User: What surface does the binder cover here? The target is a DUF4314 domain-containing protein from Ruminococcus flavefaciens, and the binder is a nanobody.

Target: MQFPNERQLQALRERYPVGTRIRLIRMADDIAPVPPGTTGTVAIIDDAGNIHMKWDNGRSLALIEGADEFEVISGG

Starting nanobody: EVQLVESGGGLVQPGGSLRLSCAASGRASNIYLMGWYRQAPGKGRELVAGINVANGRAGYADSVKGRFTISRDNAKNTLYLQMNSLRPEDTAVYYCAFGEVLSSRDSVRLNYYWGQGTLVTVSS

Structure prediction before any mutation:
């Protein structure tokens, strides 16, 4: 996992704009992971490239592209 | 709440070194980023180096990579920035910052805690 530079961060924000619907496939490691299959909405992407989520189950654990496996859900 | 106090800034010649320190006090439950920003006159504040708390990895702006090293001493609750091979373009006010995620039922927001800044001047 690389810390994103400015160009990579812009691309990440363009790829996952606020409101993007996501289904989690797998979290890389965690003491209390969000369960696979959980859906949620992208809330904000920070300067370090963490994708902060509003998961439908009430969790808010962030995603890291390239570490966590997830998919965009088309048509919301 | 978190309070951050920077120290270690000063005047140094090109090629010199400085170590900045950031003493943190207080509590916040969801810190996701611990970092150093800088602001040169007439420019915006830019992230120079940071630790991604989720995976523990450090990152650096291209302009300082290989010259600056960020580190953390958990026992002292202190964040450091070792700055080597300093150049005149590194002249800026350096700010320690901790980024916090604020989650509620209906929103997720980011909140940054900032220190007062410490001036680094690199000049002959």
């Amino acid at each position: 996992m690389q810390f994103p530079n400015e160009r990579q961060l812009q691309a990440l924000r363009e790829r996952y704009p606020v409101g993007t619907r996501i289904r989690l496939i797998r979290m890389a490691d965690d003491i209390a992971p969000v369960p696979p299959g959980t859906t949620g909405t992208v809330a904000i992407i920070d300067d370090a490239g963490n994708i902060h989520m509003k998961w439908d189950n009430g969790r808010s654990l962030a995603l890291i592209e390239g570490a966590d496996e997830f998919e965009v859900i088309s048509g919301g | 709440e978190v309070q951050l106090v920077e120290s270690g800034g000063g005047l140094v010649q090109p090629g010199g070194s400085l170590r900045l320190s950031c003493a943190a006090s207080g509590r916040a439950s969801n810190i996701y980023l611990m970092g150093w920003y800088r602001q040169a006159p007439g420019k915006g504040r830019e992230l120079v180096a940071g630790i991604n708390v989720a995976n523990g990895r450090a990152g650096y702006a291209d302009s300082v990579k290989g010259r600056f090293t960020i580190s953390r001493d958990n026992a002292k609750n202190t964040l450091y920035l070792q700055m080597n091979s300093l150049r005149p373009e590194d002249t800026a006010v350096y700010y320690c910052a901790f980024g916090e995620v604020l989650s509620s039922r209906d929103s997720v927001r980011l909140n940054y805690y900032w220190g007062q800044g410490t001036l680094v001047t690199v000049s002959s």

Model: It covers the target's strands around Ile44, Asp46, Asn50, His52 and Lys54, plus loop residues Phe3 and Asp47. The patch mixes charged groups with hydrophobic and aromatic surfaces. Numbering is sequential along each chain, without an antibody scheme. All structures and outcomes here come from computation, not measurement.

User: What happens when the binder takes Y32F, G59R and Y112K?

Model: Predicted binding is sharply reduced. Originally, binder Tyr32 in CDR1 rests against target Asp46 and His52, Gly59 in CDR2 grazes target Phe3, and Tyr112 in CDR3 brushes target Asp46 and Asp47. The mutant has no reliable placement, and no single change can be blamed.

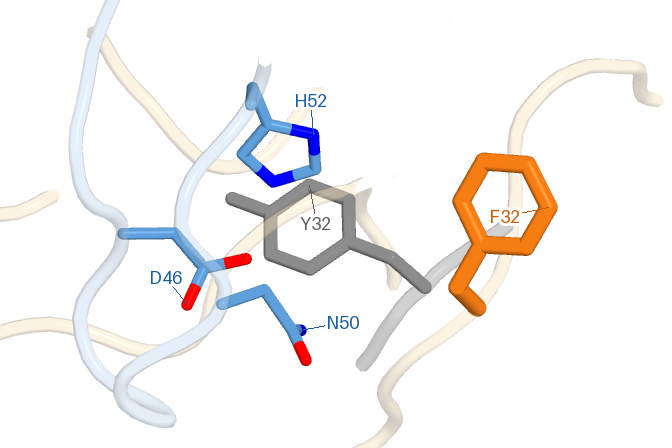
Y32F overlaid on the earlier pose near target Asp46, Asn50 and His52, with the old side chain gray, the new one orange and the target blue. Dashes in these pictures mark polar contacts in a single prediction; only those that persist from model to model count as bonds in the text.

User: And Y32K with V101A?

Model: Against the start, predicted binding is greatly reduced, and the pose is uncertain. Lysine replaces the ring lying on target Asp46 and His52, while alanine shortens a CDR3 residue that skims His52. Either could deprive that histidine of cover.

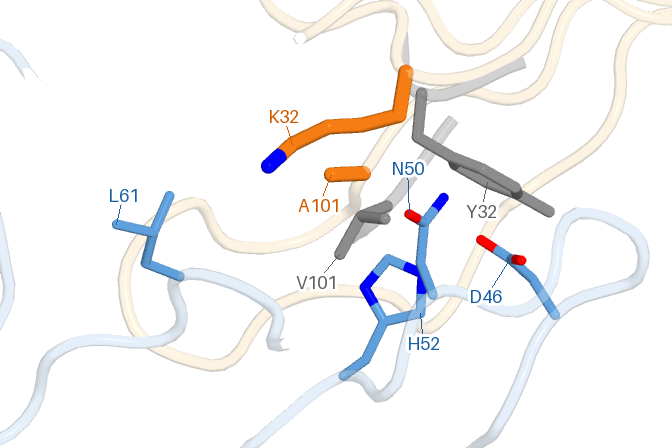
Y32K and V101A overlaid on the earlier pose near target Asp46, Asn50 and His52.

User: What does G50V do alone?

Model: It reduces predicted binding. Binder Gly50 in CDR2 lightly touches target Phe3, and with valine no dependable pose emerges. There may be too little room for a branched side chain.

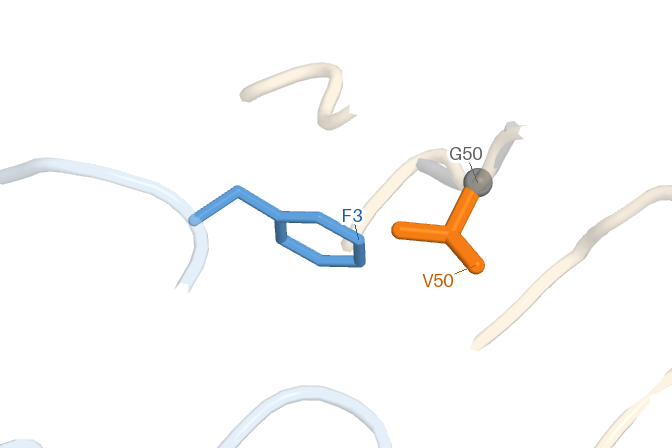
G50V overlaid on the earlier pose beside target Phe3.

User: How about L33F, S103D and L110F?

Model: Predicted binding is heavily reduced. Binder Leu33 in CDR1 has no lasting target contact. In CDR3, Ser103 grazes target Ser60, and Leu110 lies against target Ile44, Asp46 and His52. A rigid ring might fit poorly there, but the mutant's position is unresolved and the cause stays open.

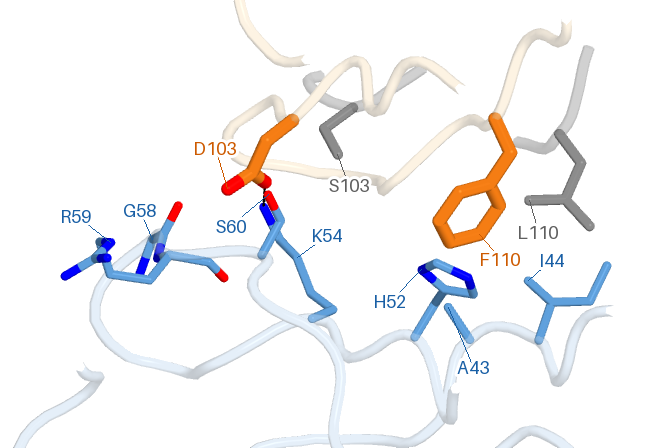
L110F and S103D near target Ile44, His52, Lys54 and Ser60.

User: What about Y32H, G59K and V101T?

Model: Again predicted binding is much reduced, with no trustworthy pose. Two binder residues beside target His52 become more polar, and a long, charged side chain replaces the glycine near target Phe3. Their effects cannot be separated.

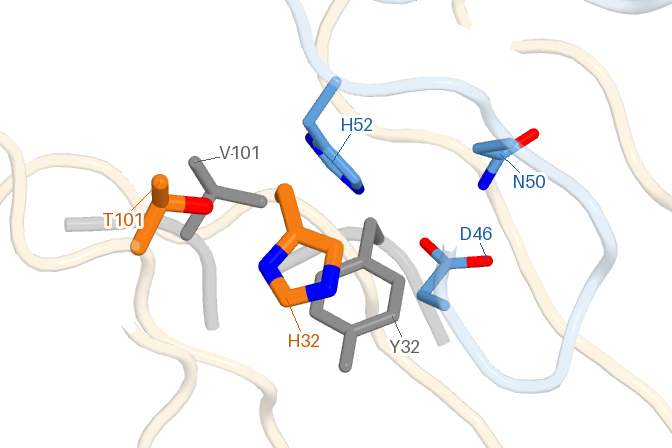
Y32H and V101T near target Asp46, Asn50 and His52.

User: And Y32F by itself?

Model: Predicted binding is improved, making this the best design so far. Binder Phe32 sits against target Asp46 and His52 just as tyrosine does, so the contacts don't explain the gain. Perhaps the hydroxyl is costly to bury. The first mutant's loss therefore probably involves G59R or Y112K.

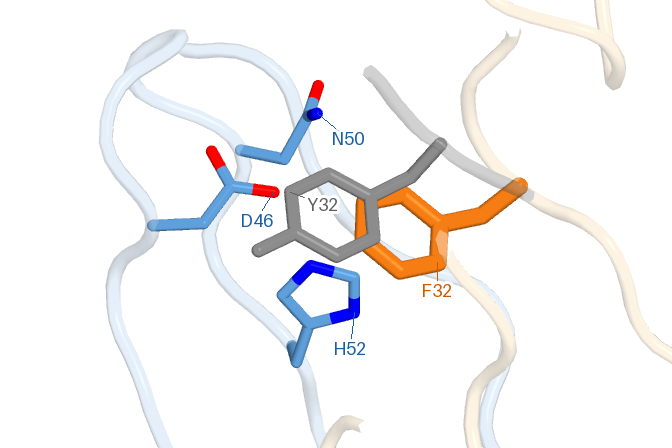
Y32F beside target Asp46, Asn50 and His52.

User: Keeping Phe32, what do R57A and G59F do?

Model: They reduce predicted binding. In CDR2, Arg57 has no steady partner and Gly59 only brushes target Met1 and Phe3. Both replacements pack against Phe3, and binder Phe59 also reaches target Ala48. However, the pose shifts. Binder Asn52 and Asn55 gain contacts, but framework Leu47 leaves target Phe3 and Ala48, and binder Leu110 leaves target His52. The added packing seems to displace existing packing.

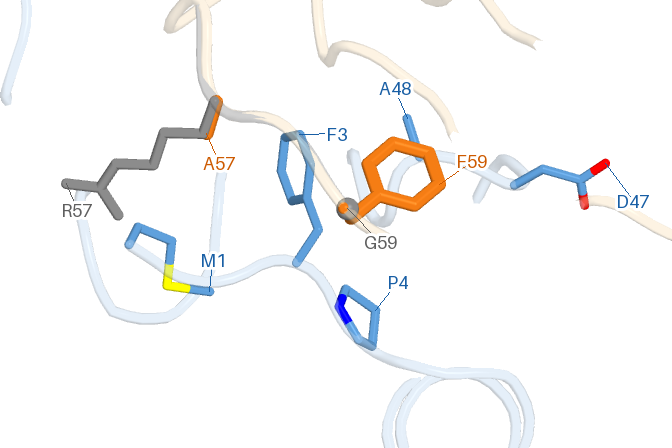
G59F and R57A near target Met1, Phe3 and Ala48, with the old binder overlaid on the new pose.

User: What if N52Y, S103D and V108I go onto the Phe32 design?

Model: This mutant improves predicted binding and becomes the best design so far. In CDR2, Asn52 only skims target Asn50 and Ile64 in the Phe32 design, whereas tyrosine packs against both and hydrogen-bonds to the backbone of target Ala62. Binder Asp103 turns faint contacts into a salt bridge with target Lys54 and a hydrogen bond to target Ser60. In CDR3, the larger Ile108 keeps valine's contact with target Ala43 and adds Met53 and Lys54. Any of the three could contribute.

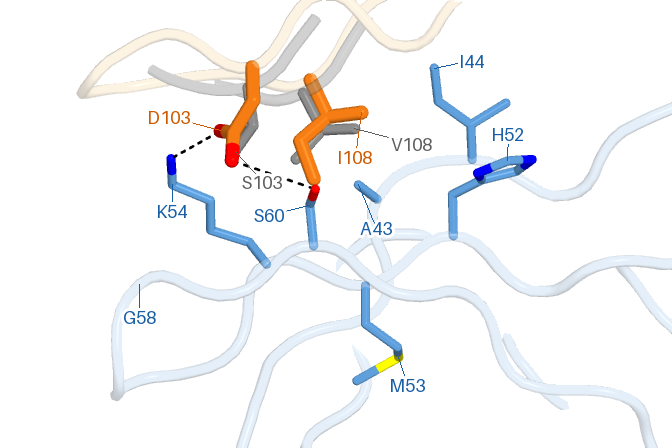
V108I and S103D near target Ala43, Met53, Lys54 and Ser60.

User: What does adding R57K and G99L do?

Model: Predicted binding is improved, and both changes carry forward. In the preceding design, binder Arg57 forms a salt bridge with target Asp29, which lysine gives up. Binder Leu99 in CDR3 packs against target Asp46, where glycine has no steady contact. Binder Phe32 and Tyr52 gain contacts with target Asn50, and binder Val101 settles on target His52, while a few other contacts lapse. Filling space at position 99 is a plausible cause, though it is never tested alone.

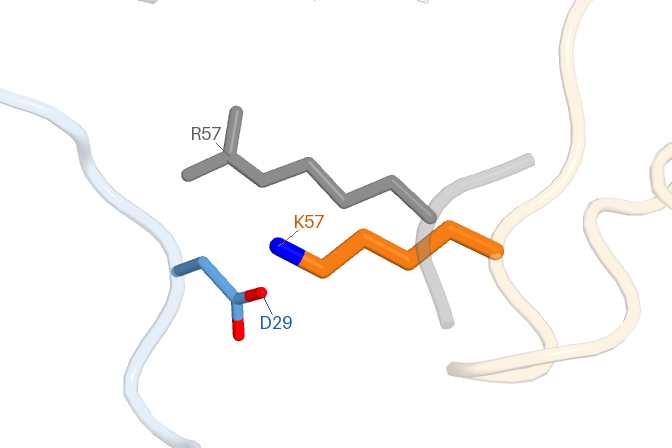
R57K beside target Asp29.

User: From there, how do Y52N, I108P and L110W fare?

Model: Predicted binding is severely reduced, and the binder cannot be placed with confidence. In the best design so far, Tyr52 covers target Met1, Phe3 and Asn50, while Ile108 and Leu110 cover the strands around target Ile44. Shrinking the ring, constraining the loop and adding bulk could each disturb that fit.

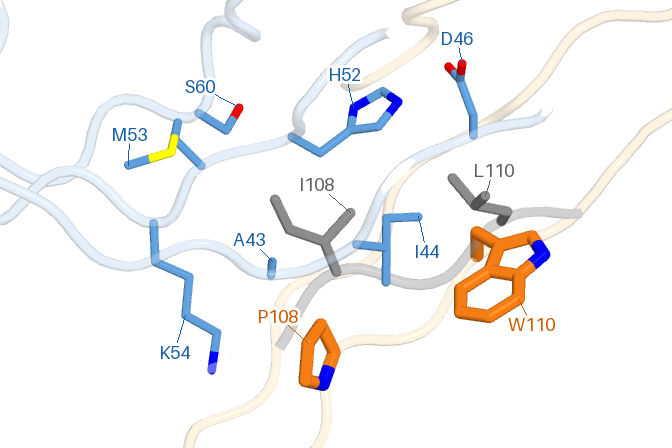
I108P and L110W near target Ala43, Ile44, Asp46 and His52.

User: And Y52F with I108L?

Model: The pair reduces predicted binding. Binder Phe52 keeps target Met1 and Phe3 and gains Ala48, but without a hydroxyl it loses the hydrogen bond to target Asn50. Binder Leu108, branched differently, no longer reaches target Ile44. Neighbouring contacts also rearrange, so either change may matter.

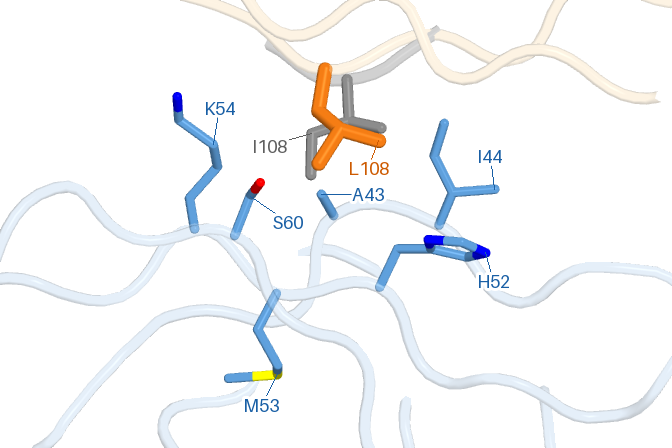
I108L near target Ala43, Ile44, His52 and Lys54.

User: What about L99R, V101K and I108Y?

Model: Predicted binding is reduced by a wide margin. Binder Arg99 adds salt bridges to target Asp46 and Asp47, and binder Tyr108 keeps isoleucine's contacts while hydrogen-bonding to target His52. Meanwhile, binder Lys101 only grazes His52, and binder Phe32 loses target Asn50. The contacts hardly explain so large a drop, although stripping water from charged groups may cost more than the new bonds repay.

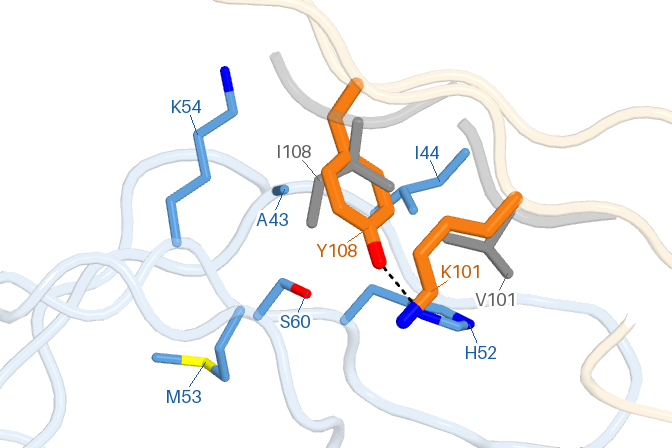
I108Y and V101K near target Ile44, His52, Lys54 and Ser60.

User: What happens with D103S?

Model: Predicted binding is reduced relative to the best design so far. Serine loses the salt bridge to target Lys54 and the hydrogen bond to target Ser60, and binder Val101 and Ile108 each lose a contact. This isolates a benefit of Asp103, probably its negative charge, and suggests that the earlier loss with L33F and L110F involves those changes.

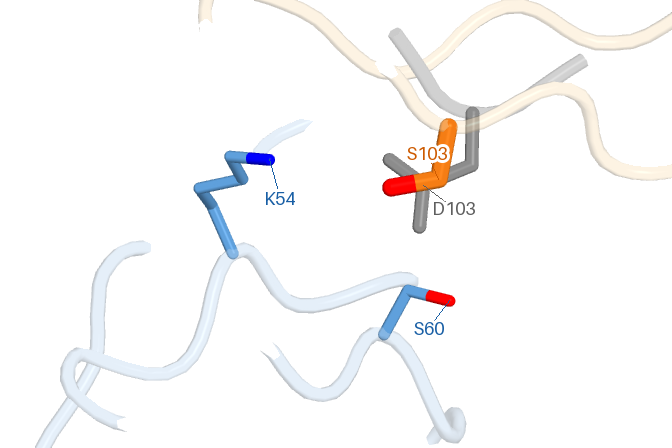
D103S beside target Lys54 and Ser60.

User: And L110P?

Model: That change strongly reduces predicted binding. Binder Leu110 spans target Ile44 and Asp46, but proline reaches only Ile44. Its shorter reach and constrained backbone may both hurt.

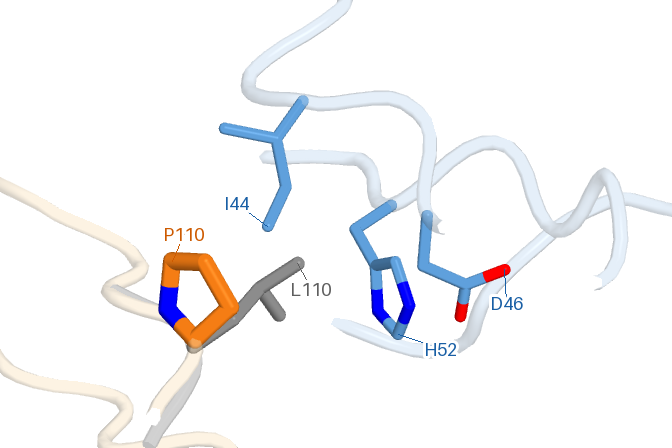
L110P near target Ile44, Asp46 and His52.

User: How does Y112P fare?

Model: Predicted binding is greatly reduced. Binder Tyr112 only brushes target Asp46 and Asp47, and proline has no steady contact. Elsewhere, despite some new packing, binder Leu99 leaves Asp46 and binder Tyr52 loses its hydrogen bond to target Asn50. This suggests that position 112 helps shape CDR3 and position its neighbours.

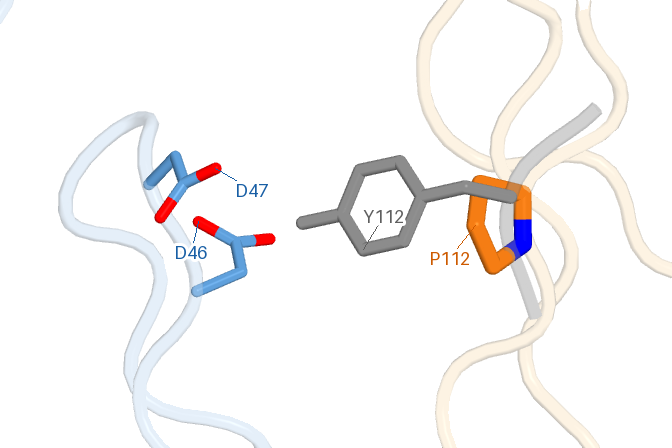
Y112P near target Asp46 and Asp47.

User: What about Y52V with L110R?

Model: Together they leave predicted binding steeply reduced, with no credible pose. Valine removes the ring and hydroxyl facing target Phe3 and Asn50, and arginine puts a charge beside hydrophobic target Ile44. Either could be responsible.

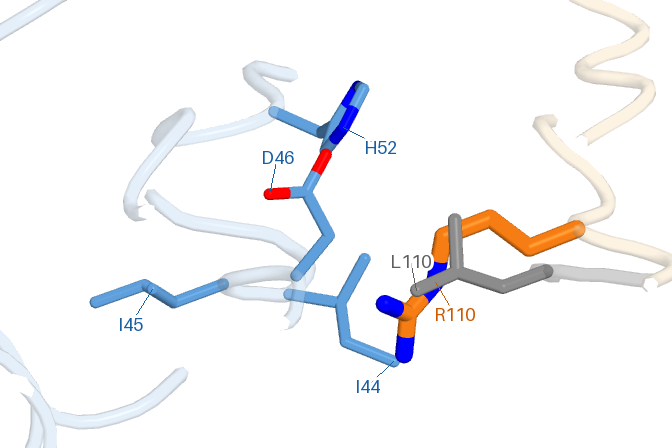
L110R overlaid on the earlier pose near target Ile44, Asp46 and His52.

User: Which design is best overall?

Model: The one combining Y32F, N52Y, R57K, G99L, S103D and V108I. Its predicted binding is greatly improved over the start, and its modelled interface is confident.

Final nanobody: EVQLVESGGGLVQPGGSLRLSCAASGRASNIFLMGWYRQAPGKGRELVAGIYVANGKAGYADSVKGRFTISRDNAKNTLYLQMNSLRPEDTAVYYCAFLEVLDSRDSIRLNYYWGQGTLVTVSS

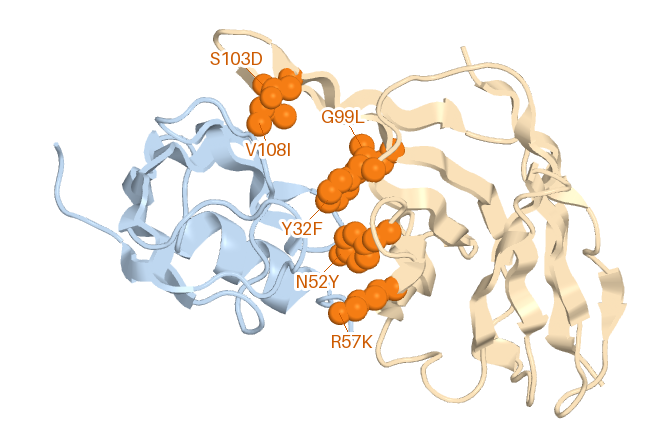
The final complex, with the target pale blue, the binder pale orange and side chains that differ from the start as orange spheres.

User: So what does this target want from a binder?

Model: The predictions favor nonpolar cover over the strands, with a few well-placed polar partners. Binder Phe32 and Val101 cover target His52, Leu99 and Leu110 meet target Asp46, and Ile108 and Leu110 share target Ile44. Binder Asp103 supplies an acid for target Lys54 and Ser60, while Tyr52 offers a ring to target Met1 and Phe3 and a hydrogen bond to target Asn50. Support for Phe32 and Asp103 is the most direct, since each is tested alone.

The modelled interface also uses backbone hydrogen bonds, from binder Ala58 and Tyr60 to the target's N-terminus and from binder Ser104 to target Lys54. In the framework, Tyr37 hydrogen-bonds to target Asp47, and Leu47 rests on target Phe3 and Ala48.

The predictions argue against valine at binder position 50 and proline at 110 or 112. Less certainly, because those changes come in combinations, they disfavor bulk at 59, aromatic rings at 110, and added positive charge over the strands, even beside the target's aspartates.